Scientist: A tyrosine on one of the target's helices sits among the binder's phenylalanines and leucines. The target is Caffeine-induced death protein 2 from Agaricomycetes, possibly just one domain: MPSPPPLGSLAVQAPSLTPQLVYVSPTTCHNLSLFKDLLREYRRLDDTITMRLNRSNAQFRDRDRVGSNKKGNVQDLACEYIWKELVENWKRRTEIVDYCVNIVDQSMNEKRRVLEGQQGDARAQRKAQADLFAEEVKRNQVHNELSVERIIRKRSLDAFQSRCRYFTPPMNDVEARKWWDAAQSQEAP

The starting design is a 66-residue minibinder: MELSEKEEKLLEEFLDLIEEYLNSVSHGPNGGHFSIPPPKQVPFFLDSLFDRFVEELEELEEEEDQ

Predicted complex (target, then binder):
């Protein structure tokens, strides 16, 4: 009979599922309620971080099986992986918002070109101007989500720090420290 | 308070696997769309890996105490 798997092999138990992908299309970006609903789903992930940290801390305190005298150190272990996840949440949401910002900016610029090309009757100019105004309103609402992200990142970091009071990002993780510093302070220096 | 040498190595393996997974998760432009993993996929994988890490850690503590 083959020997049991070696102790310490975490890769053997990793989940292996066919990945599903969510597609954010230009249509999504132009449908403000759909865009905001999508973004809300990904923003909710930050809210689960605190609950998952609390679960880990309670689990270790109750069990006292991780070497009876080492409870404090094990509680800090969850802080490291939860921090990595939090940074990835922020990166993914920023990319979603940046994608849609690019889409709505391009659409607004196209509508501006149509208006600037109108040399005909006033009816066509009025329609082109109405189309541009509607697009500008939509563009501004999508751009506003960048400011909302800054607020959420600060709030999420504060919540994380309340559970991981002595945690700092590893010194060699330059990207994680960049996100840490940006969340701590206003992003627009 | 402190982890043993074996426990520290297991922690490093755990964090390395987290990073490998996060780097391997595909997202970005795809045919004029933006593709991302569903919101539940990443936390499900990470929580599963964490649970396995805790199990391995407990096995190490039992082995060392004997």
């Amino acid at each position: 009979m083959p020997s049991p798997p070696p102790l310490g092999s975490l890769a053997v138990q990793a989940p292996s599922l066919t990945p599903q992908l969510v597609y954010v299309s230009p249509t999504t970006c132009h449908n403000l309620s759909l865009f905001k609903d999508l973004l809300r789903e990904y923003r909710r992930l930050d809210d689960t971080i605190t609950m998952r940290l609390n679960r880990s801390n309670a689990q270790f305190r109750d069990r006292d099986r991780v070497g009876s005298n080492k409870k404090g150190n094990v509680q800090d272990l969850a802080c490291e992986y939860i921090w990595k996840e939090l940074v990835e949440n922020w990166k993914r949401r920023t990319e979603i918002v940046d994608y849609c910002v690019n889409i709505v900016d391009q659409s607004m610029n196209e509508k501006r070109r149509v208006l600037e090309g109108q040399q005909g009757d006033a009816r066509a100019q009025r329609k082109a101007q109405a189309d541009l105004f509607a697009e500008e309103v939509k563009r501004n609402q999508v751009h506003n989500e960048l400011s909302v992200e800054r607020i959420i990142r600060k709030r999420s970091l504060d919540a994380f720090q309340s559970r991981c009071r002595y945690f700092t990002p590893p010194m060699n993780d330059v990207e994680a420290r960049k996100w840490w510093d940006a969340a701590q302070s206003q992003e627009a220096p | 308070m402190e982890l043993s040498e074996k426990e520290e190595k297991l922690l490093e393996e755990f964090l390395d696997l987290i990073e490998e997974y996060l780097n391997s998760v595909s997202h970005g432009p795809n045919g004029g769309h933006f593709s991302i993993p569903p919101p539940k996929q990443v936390p499900f994988f990470l929580d599963s890996l964490f649970d396995r890490f805790v199990e391995e850690l407990e096995e190490l503590e039992e082995e060392e105490d004997q």

Colleague: That is the target's Tyr81. The binder brings two helices, with a short strand between them that pairs with the target's strand. Every structure and outcome here is a computational prediction, not a measurement. Each variant changes the binder and is compared with the parent, the best design so far.

Scientist: Does Leu46His+Phe50Tyr raise binding?

Colleague: No, predicted binding falls sharply, with no reliable placement. In the parent, both residues lie against the target's Tyr81, with Leu46 also meeting Glu85, and Phe50 meeting Ser56, Phe60 and Ala78. Polar groups may be costly to bury there.

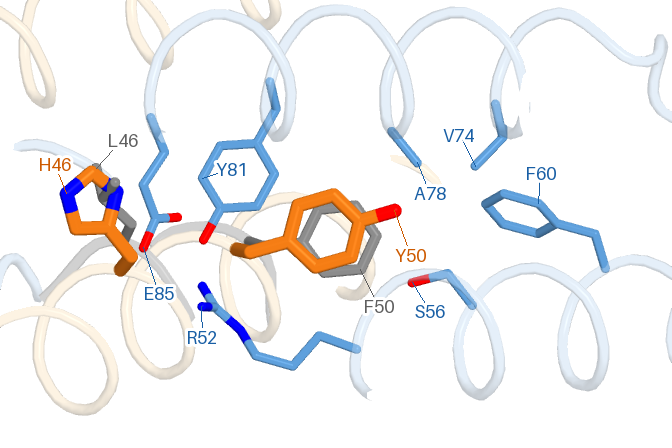
Leu46His+Phe50Tyr near the target's Phe60, Tyr81 and Glu85, with old side chains gray, new ones orange and target residues blue. Throughout, dashed lines are the polar contacts of just the one model drawn; some don't hold up in repeat predictions, and the text doesn't count them.

Scientist: Following Leu15Phe+Ser26Asn+Ser35Leu, how does the binder compare?

Colleague: It is predicted to bind better and becomes the parent. Leu15 met only the target's Glu80, whereas the ring also reaches Leu77, Tyr81 and Lys84. Position 26, previously unengaged, hydrogen-bonds to the target's Glu88 and Arg92, and Leu35 adds the target's Tyr23 to its Leu21 contact. Any of these could help.

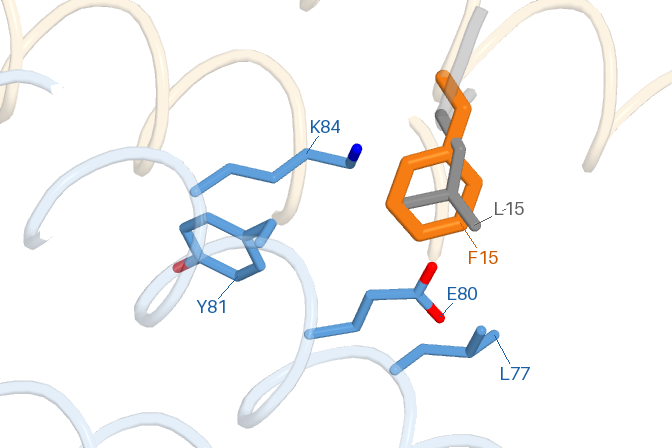
Leu15Phe beside the target's Leu77, Glu80, Tyr81 and Lys84.

Scientist: Is Gly31Ile+Phe34Ile tighter or looser?

Colleague: Looser, in the prediction. Position 31 has no lasting contact either way. Ile34 keeps the backbone pairing with the target's Val24 and still meets Glu95, Ile96 and Tyr99, so contacts don't explain the drop.

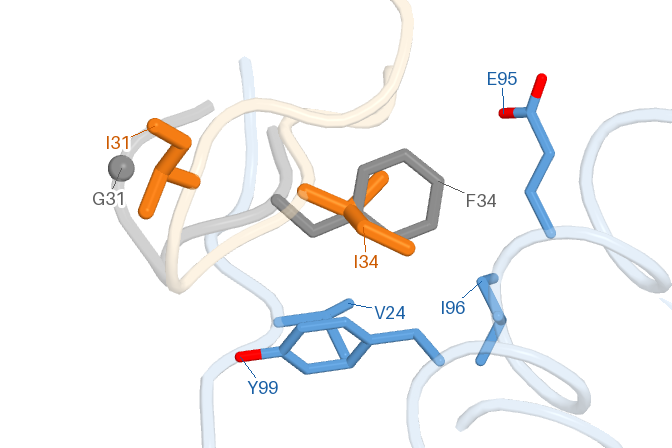
Gly31Ile+Phe34Ile with the target's Val24, Ile96 and Tyr99.

Scientist: I wonder whether Glu7Leu+Gly32Asn weakens binding.

Colleague: It is modelled as equivalent, so the parent stays. The pose shifts, and position 7 trades a salt bridge with the target's Lys70 for nonpolar contact with Leu77. Asn32 retains the hydrogen bond to the target's Tyr99, which uses the binder's backbone.

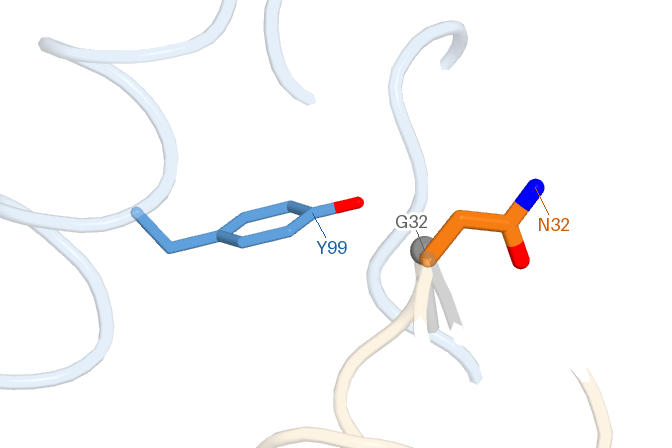
Gly32Asn near the target's Tyr99.

Scientist: Say whether Glu13Val+Phe15Arg+Glu61Gln raises binding.

Colleague: Predicted binding is flat. Val13 loses glutamate's hydrogen bonds to the target's backbone from Gly8 to Ala11, and position 61 leaves the target's Lys70 to graze Val74. Arg15 gives up the ring's contacts except the target's Lys84, but forms a salt bridge with Asp173, perhaps compensating.

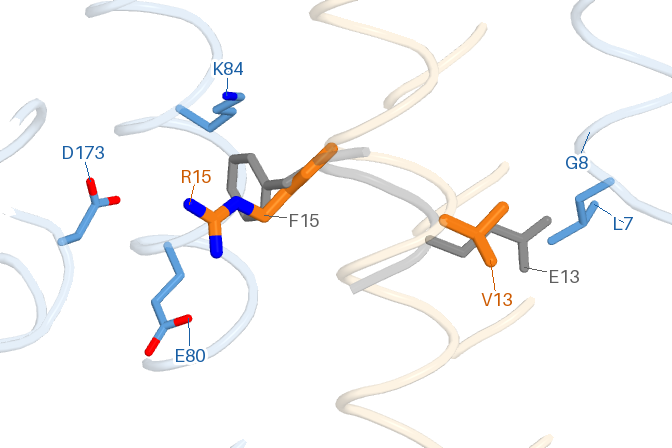
Glu13Val+Phe15Arg with the target's Leu7, Gly8, Lys84 and Asp173, the old binder laid onto the new pose.

Scientist: How does Leu10Arg+Leu46Lys compare with the parent?

Colleague: Far worse in the prediction, with no dependable pose. The binder's Leu10 rested on the target's own Leu10, and Leu46 on the target's Tyr81 and Glu85. As with histidine, position 46 may resist a polar group, though neither variant changes it alone.

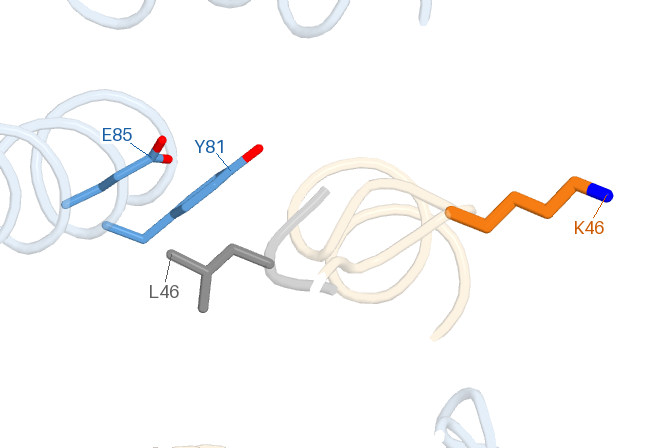
Leu46Lys by the target's Tyr81 and Glu85, laid onto the parent's pose.

Scientist: Is His33Gln+Ile36Leu+Arg52Gln tighter or looser?

Colleague: Neither; computed affinity roughly matches the parent's, in a shifted pose. Gln33 touches the target's Tyr23 without histidine's hydrogen bond, and Gln52 loses arginine's bond to the target's Gln13 backbone. Leu36 keeps the backbone pairing with the target's Val22 and still meets Tyr42 and Ile96, suggesting either hydrophobic shape fits.

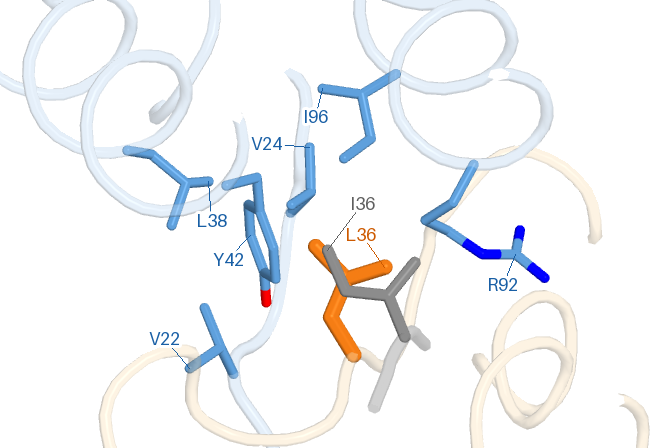
Ile36Leu among the target's Val22, Val24, Tyr42 and Ile96.

Scientist: Might Glu20Asp+Phe45Lys+Asp51Asn make a weaker binder?

Colleague: Yes, much weaker by prediction. Position 20 had little contact to lose. Position 45 moves from the target's Pro15 to Leu17, and neutral Asn51 swaps a salt bridge with the target's Arg55 for a hydrogen bond to Gln59. Binder positions 32 and 34 also lose the target's Tyr99, so the damage may be distributed.

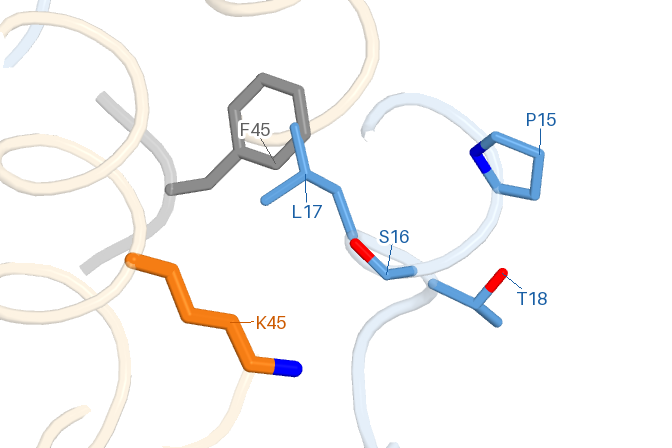
Phe45Lys beside the target's Pro15 and Leu17.

Scientist: Does Leu11Ile+Glu20Ser raise binding?

Colleague: It doesn't; predicted binding is about level. Ile11 covers the target's Leu77 as leucine did, and Ser20 gives up only glancing contact with the target's Pro4 and Leu7. That suggests position 20 is not what sank the previous variant.

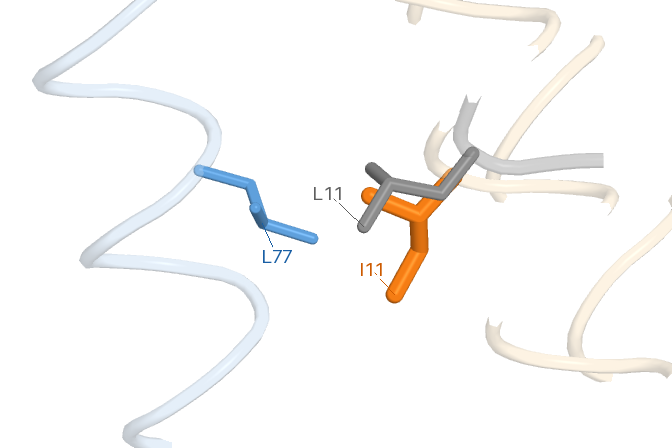
Leu11Ile against the target's Leu77.

Scientist: Following Glu7Met+Leu11Ala+Phe53Arg, how does it bind?

Colleague: It is predicted to bind far worse, and its placement is uncertain. Leu11 and Phe53 both covered the target's Leu77, so shrinking one and charging the other plausibly spoils that nonpolar patch. Glu7's salt bridge to the target's Lys70 was dispensable in an earlier variant.

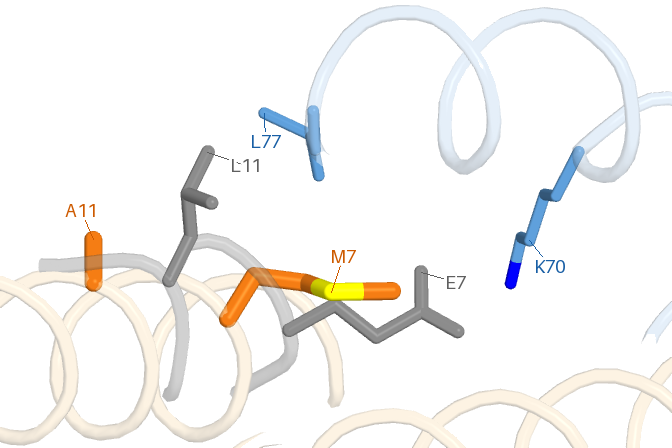
Glu7Met+Leu11Ala by the target's Lys70 and Leu77, laid onto the parent's pose.

Scientist: Is Phe34Ser+Pro43Arg tighter or looser?

Colleague: Looser, as modelled. Ser34 keeps the backbone pairing but loses side-chain contact with the target's Val24, Glu95, Ile96 and Tyr99, probably leaving that patch uncovered. The pose shifts, and position 43 moves from the target's Glu85 to Leu45 and Thr48.

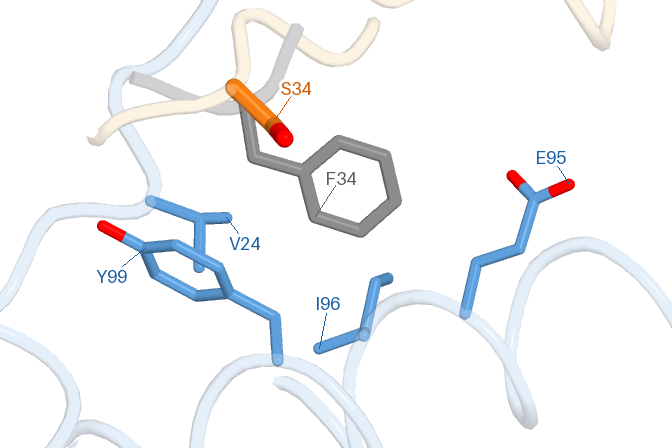
Phe34Ser with the target's Val24, Glu95, Ile96 and Tyr99.

Scientist: Would Phe34Ser+Leu35Pro+Asp51Met weaken binding?

Colleague: Yes, severely in the prediction, leaving no trustworthy pose. Beyond losing the ring at 34, it replaces the leucine on the target's Leu21 and Tyr23 with proline, which may distort the strand. Methionine also cannot form Asp51's salt bridge with the target's Arg55.

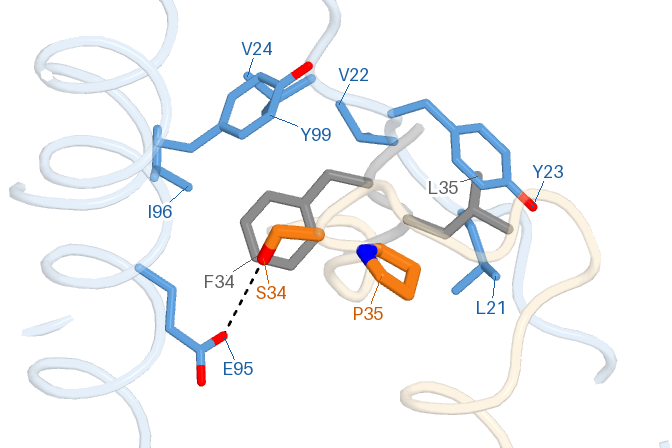
Phe34Ser+Leu35Pro along the target's Leu21 to Val24, near Ile96 and Tyr99.

Scientist: Say whether Phe34Ile+Pro43Ala raises binding.

Colleague: It does in the prediction, and this is the new parent. Ile34 holds the target's Val24, Ile96 and Tyr99, dropping Glu95, while position 43 leaves the target's Glu85 and brushes Leu45. The pose shifts, bringing the binder's Glu7 onto the target's Leu77. Phe34Ile fared worse with Gly31Ile, so its partner change seems to matter.

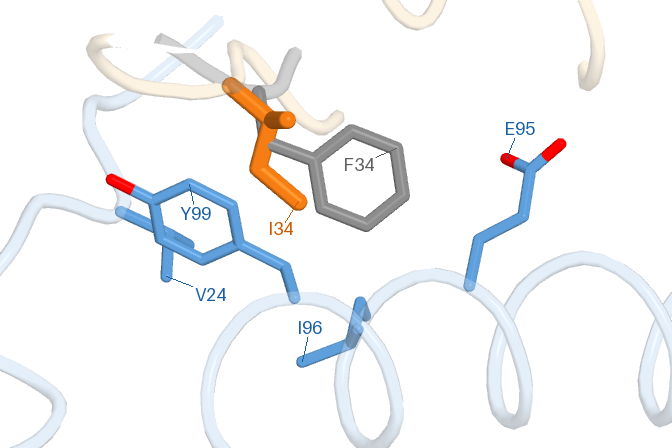
Phe34Ile with the target's Val24, Glu95, Ile96 and Tyr99.

Scientist: How does Met1Ser+Pro39Ala compare?

Colleague: It is expected to bind better and is carried forward. Ser1 releases the target's Asp76 and Glu80, while Ala39 keeps the target's Glu41 and Tyr42 but loses Leu38. The gain may be indirect: the binder's Glu19 now meets the target's Glu88, and its Tyr21 backbone hydrogen-bonds to the target's Arg92.

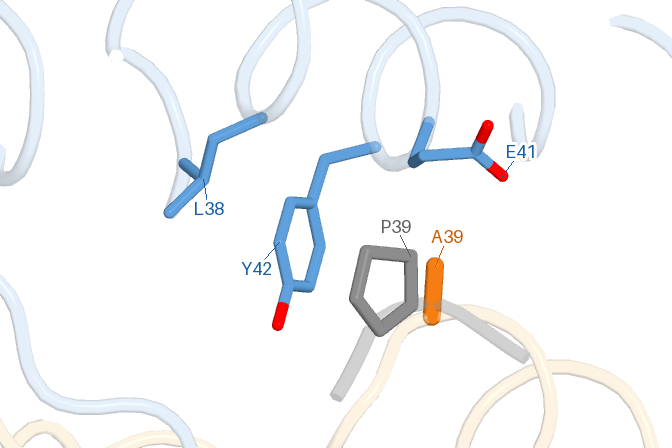
Pro39Ala beside the target's Leu38, Glu41 and Tyr42.

Scientist: Is Glu7Thr+Phe50Asn+Glu61Thr tighter or looser?

Colleague: Far looser by prediction, with no credible pose. Glu7 touched the target's Leu77 and Glu61 only skimmed Lys70, and both have been replaced before without loss. Phe50, nestled among the target's Arg52, Ser56, Tyr81 and Ile82, is the likelier cause, since small, polar asparagine would fill that space poorly.

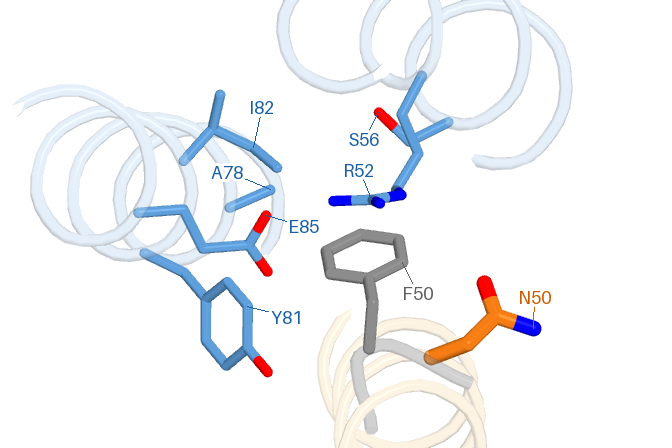
Phe50Asn among the target's Arg52, Ser56, Tyr81 and Ile82, laid onto the parent's pose.

Scientist: Which design is best overall?

Colleague: The one carrying Met1Ser+Leu15Phe+Ser26Asn+Phe34Ile+Ser35Leu+Pro39Ala+Pro43Ala, predicted to bind far better than the start, with a confidently modelled interface: SELSEKEEKLLEEFFDLIEEYLNSVNHGPNGGHILIPPAKQVAFFLDSLFDRFVEELEELEEEEDQ

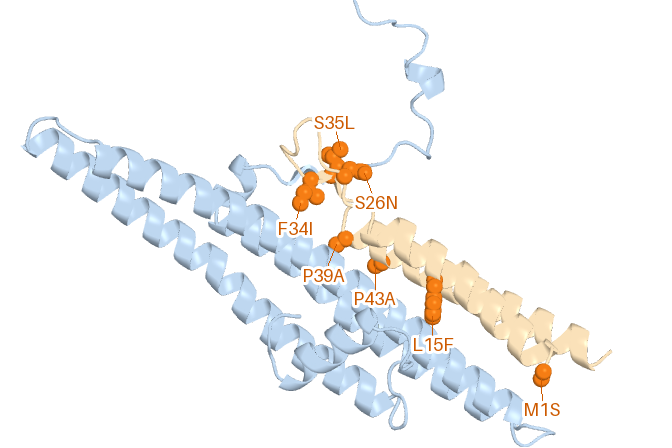
The final complex, target pale blue and binder pale orange, with side chains that differ from the start as orange spheres.

Scientist: What does this target want from a binder?

Colleague: The predictions favor nonpolar cover around the target's Leu77 and Tyr81: leucine or isoleucine at binder position 11, leucine at 46, and phenylalanine at 14, 50 and 53. They also favor a strand paired with the target's Val22 and Val24, with hydrophobic side chains at binder positions 34 to 36. The best design has acids at 47, 51 and 58, on the side facing the target's Arg52, Arg55 and Arg63, and accommodates alanine at 39 and 43. Binder positions 7, 15, 20 and 61 look more forgiving.

Because changes come in groups, blame is inferred, but the predictions argue against polar or charged side chains at binder positions 46, 50 and 53, serine at 34, and proline within the strand.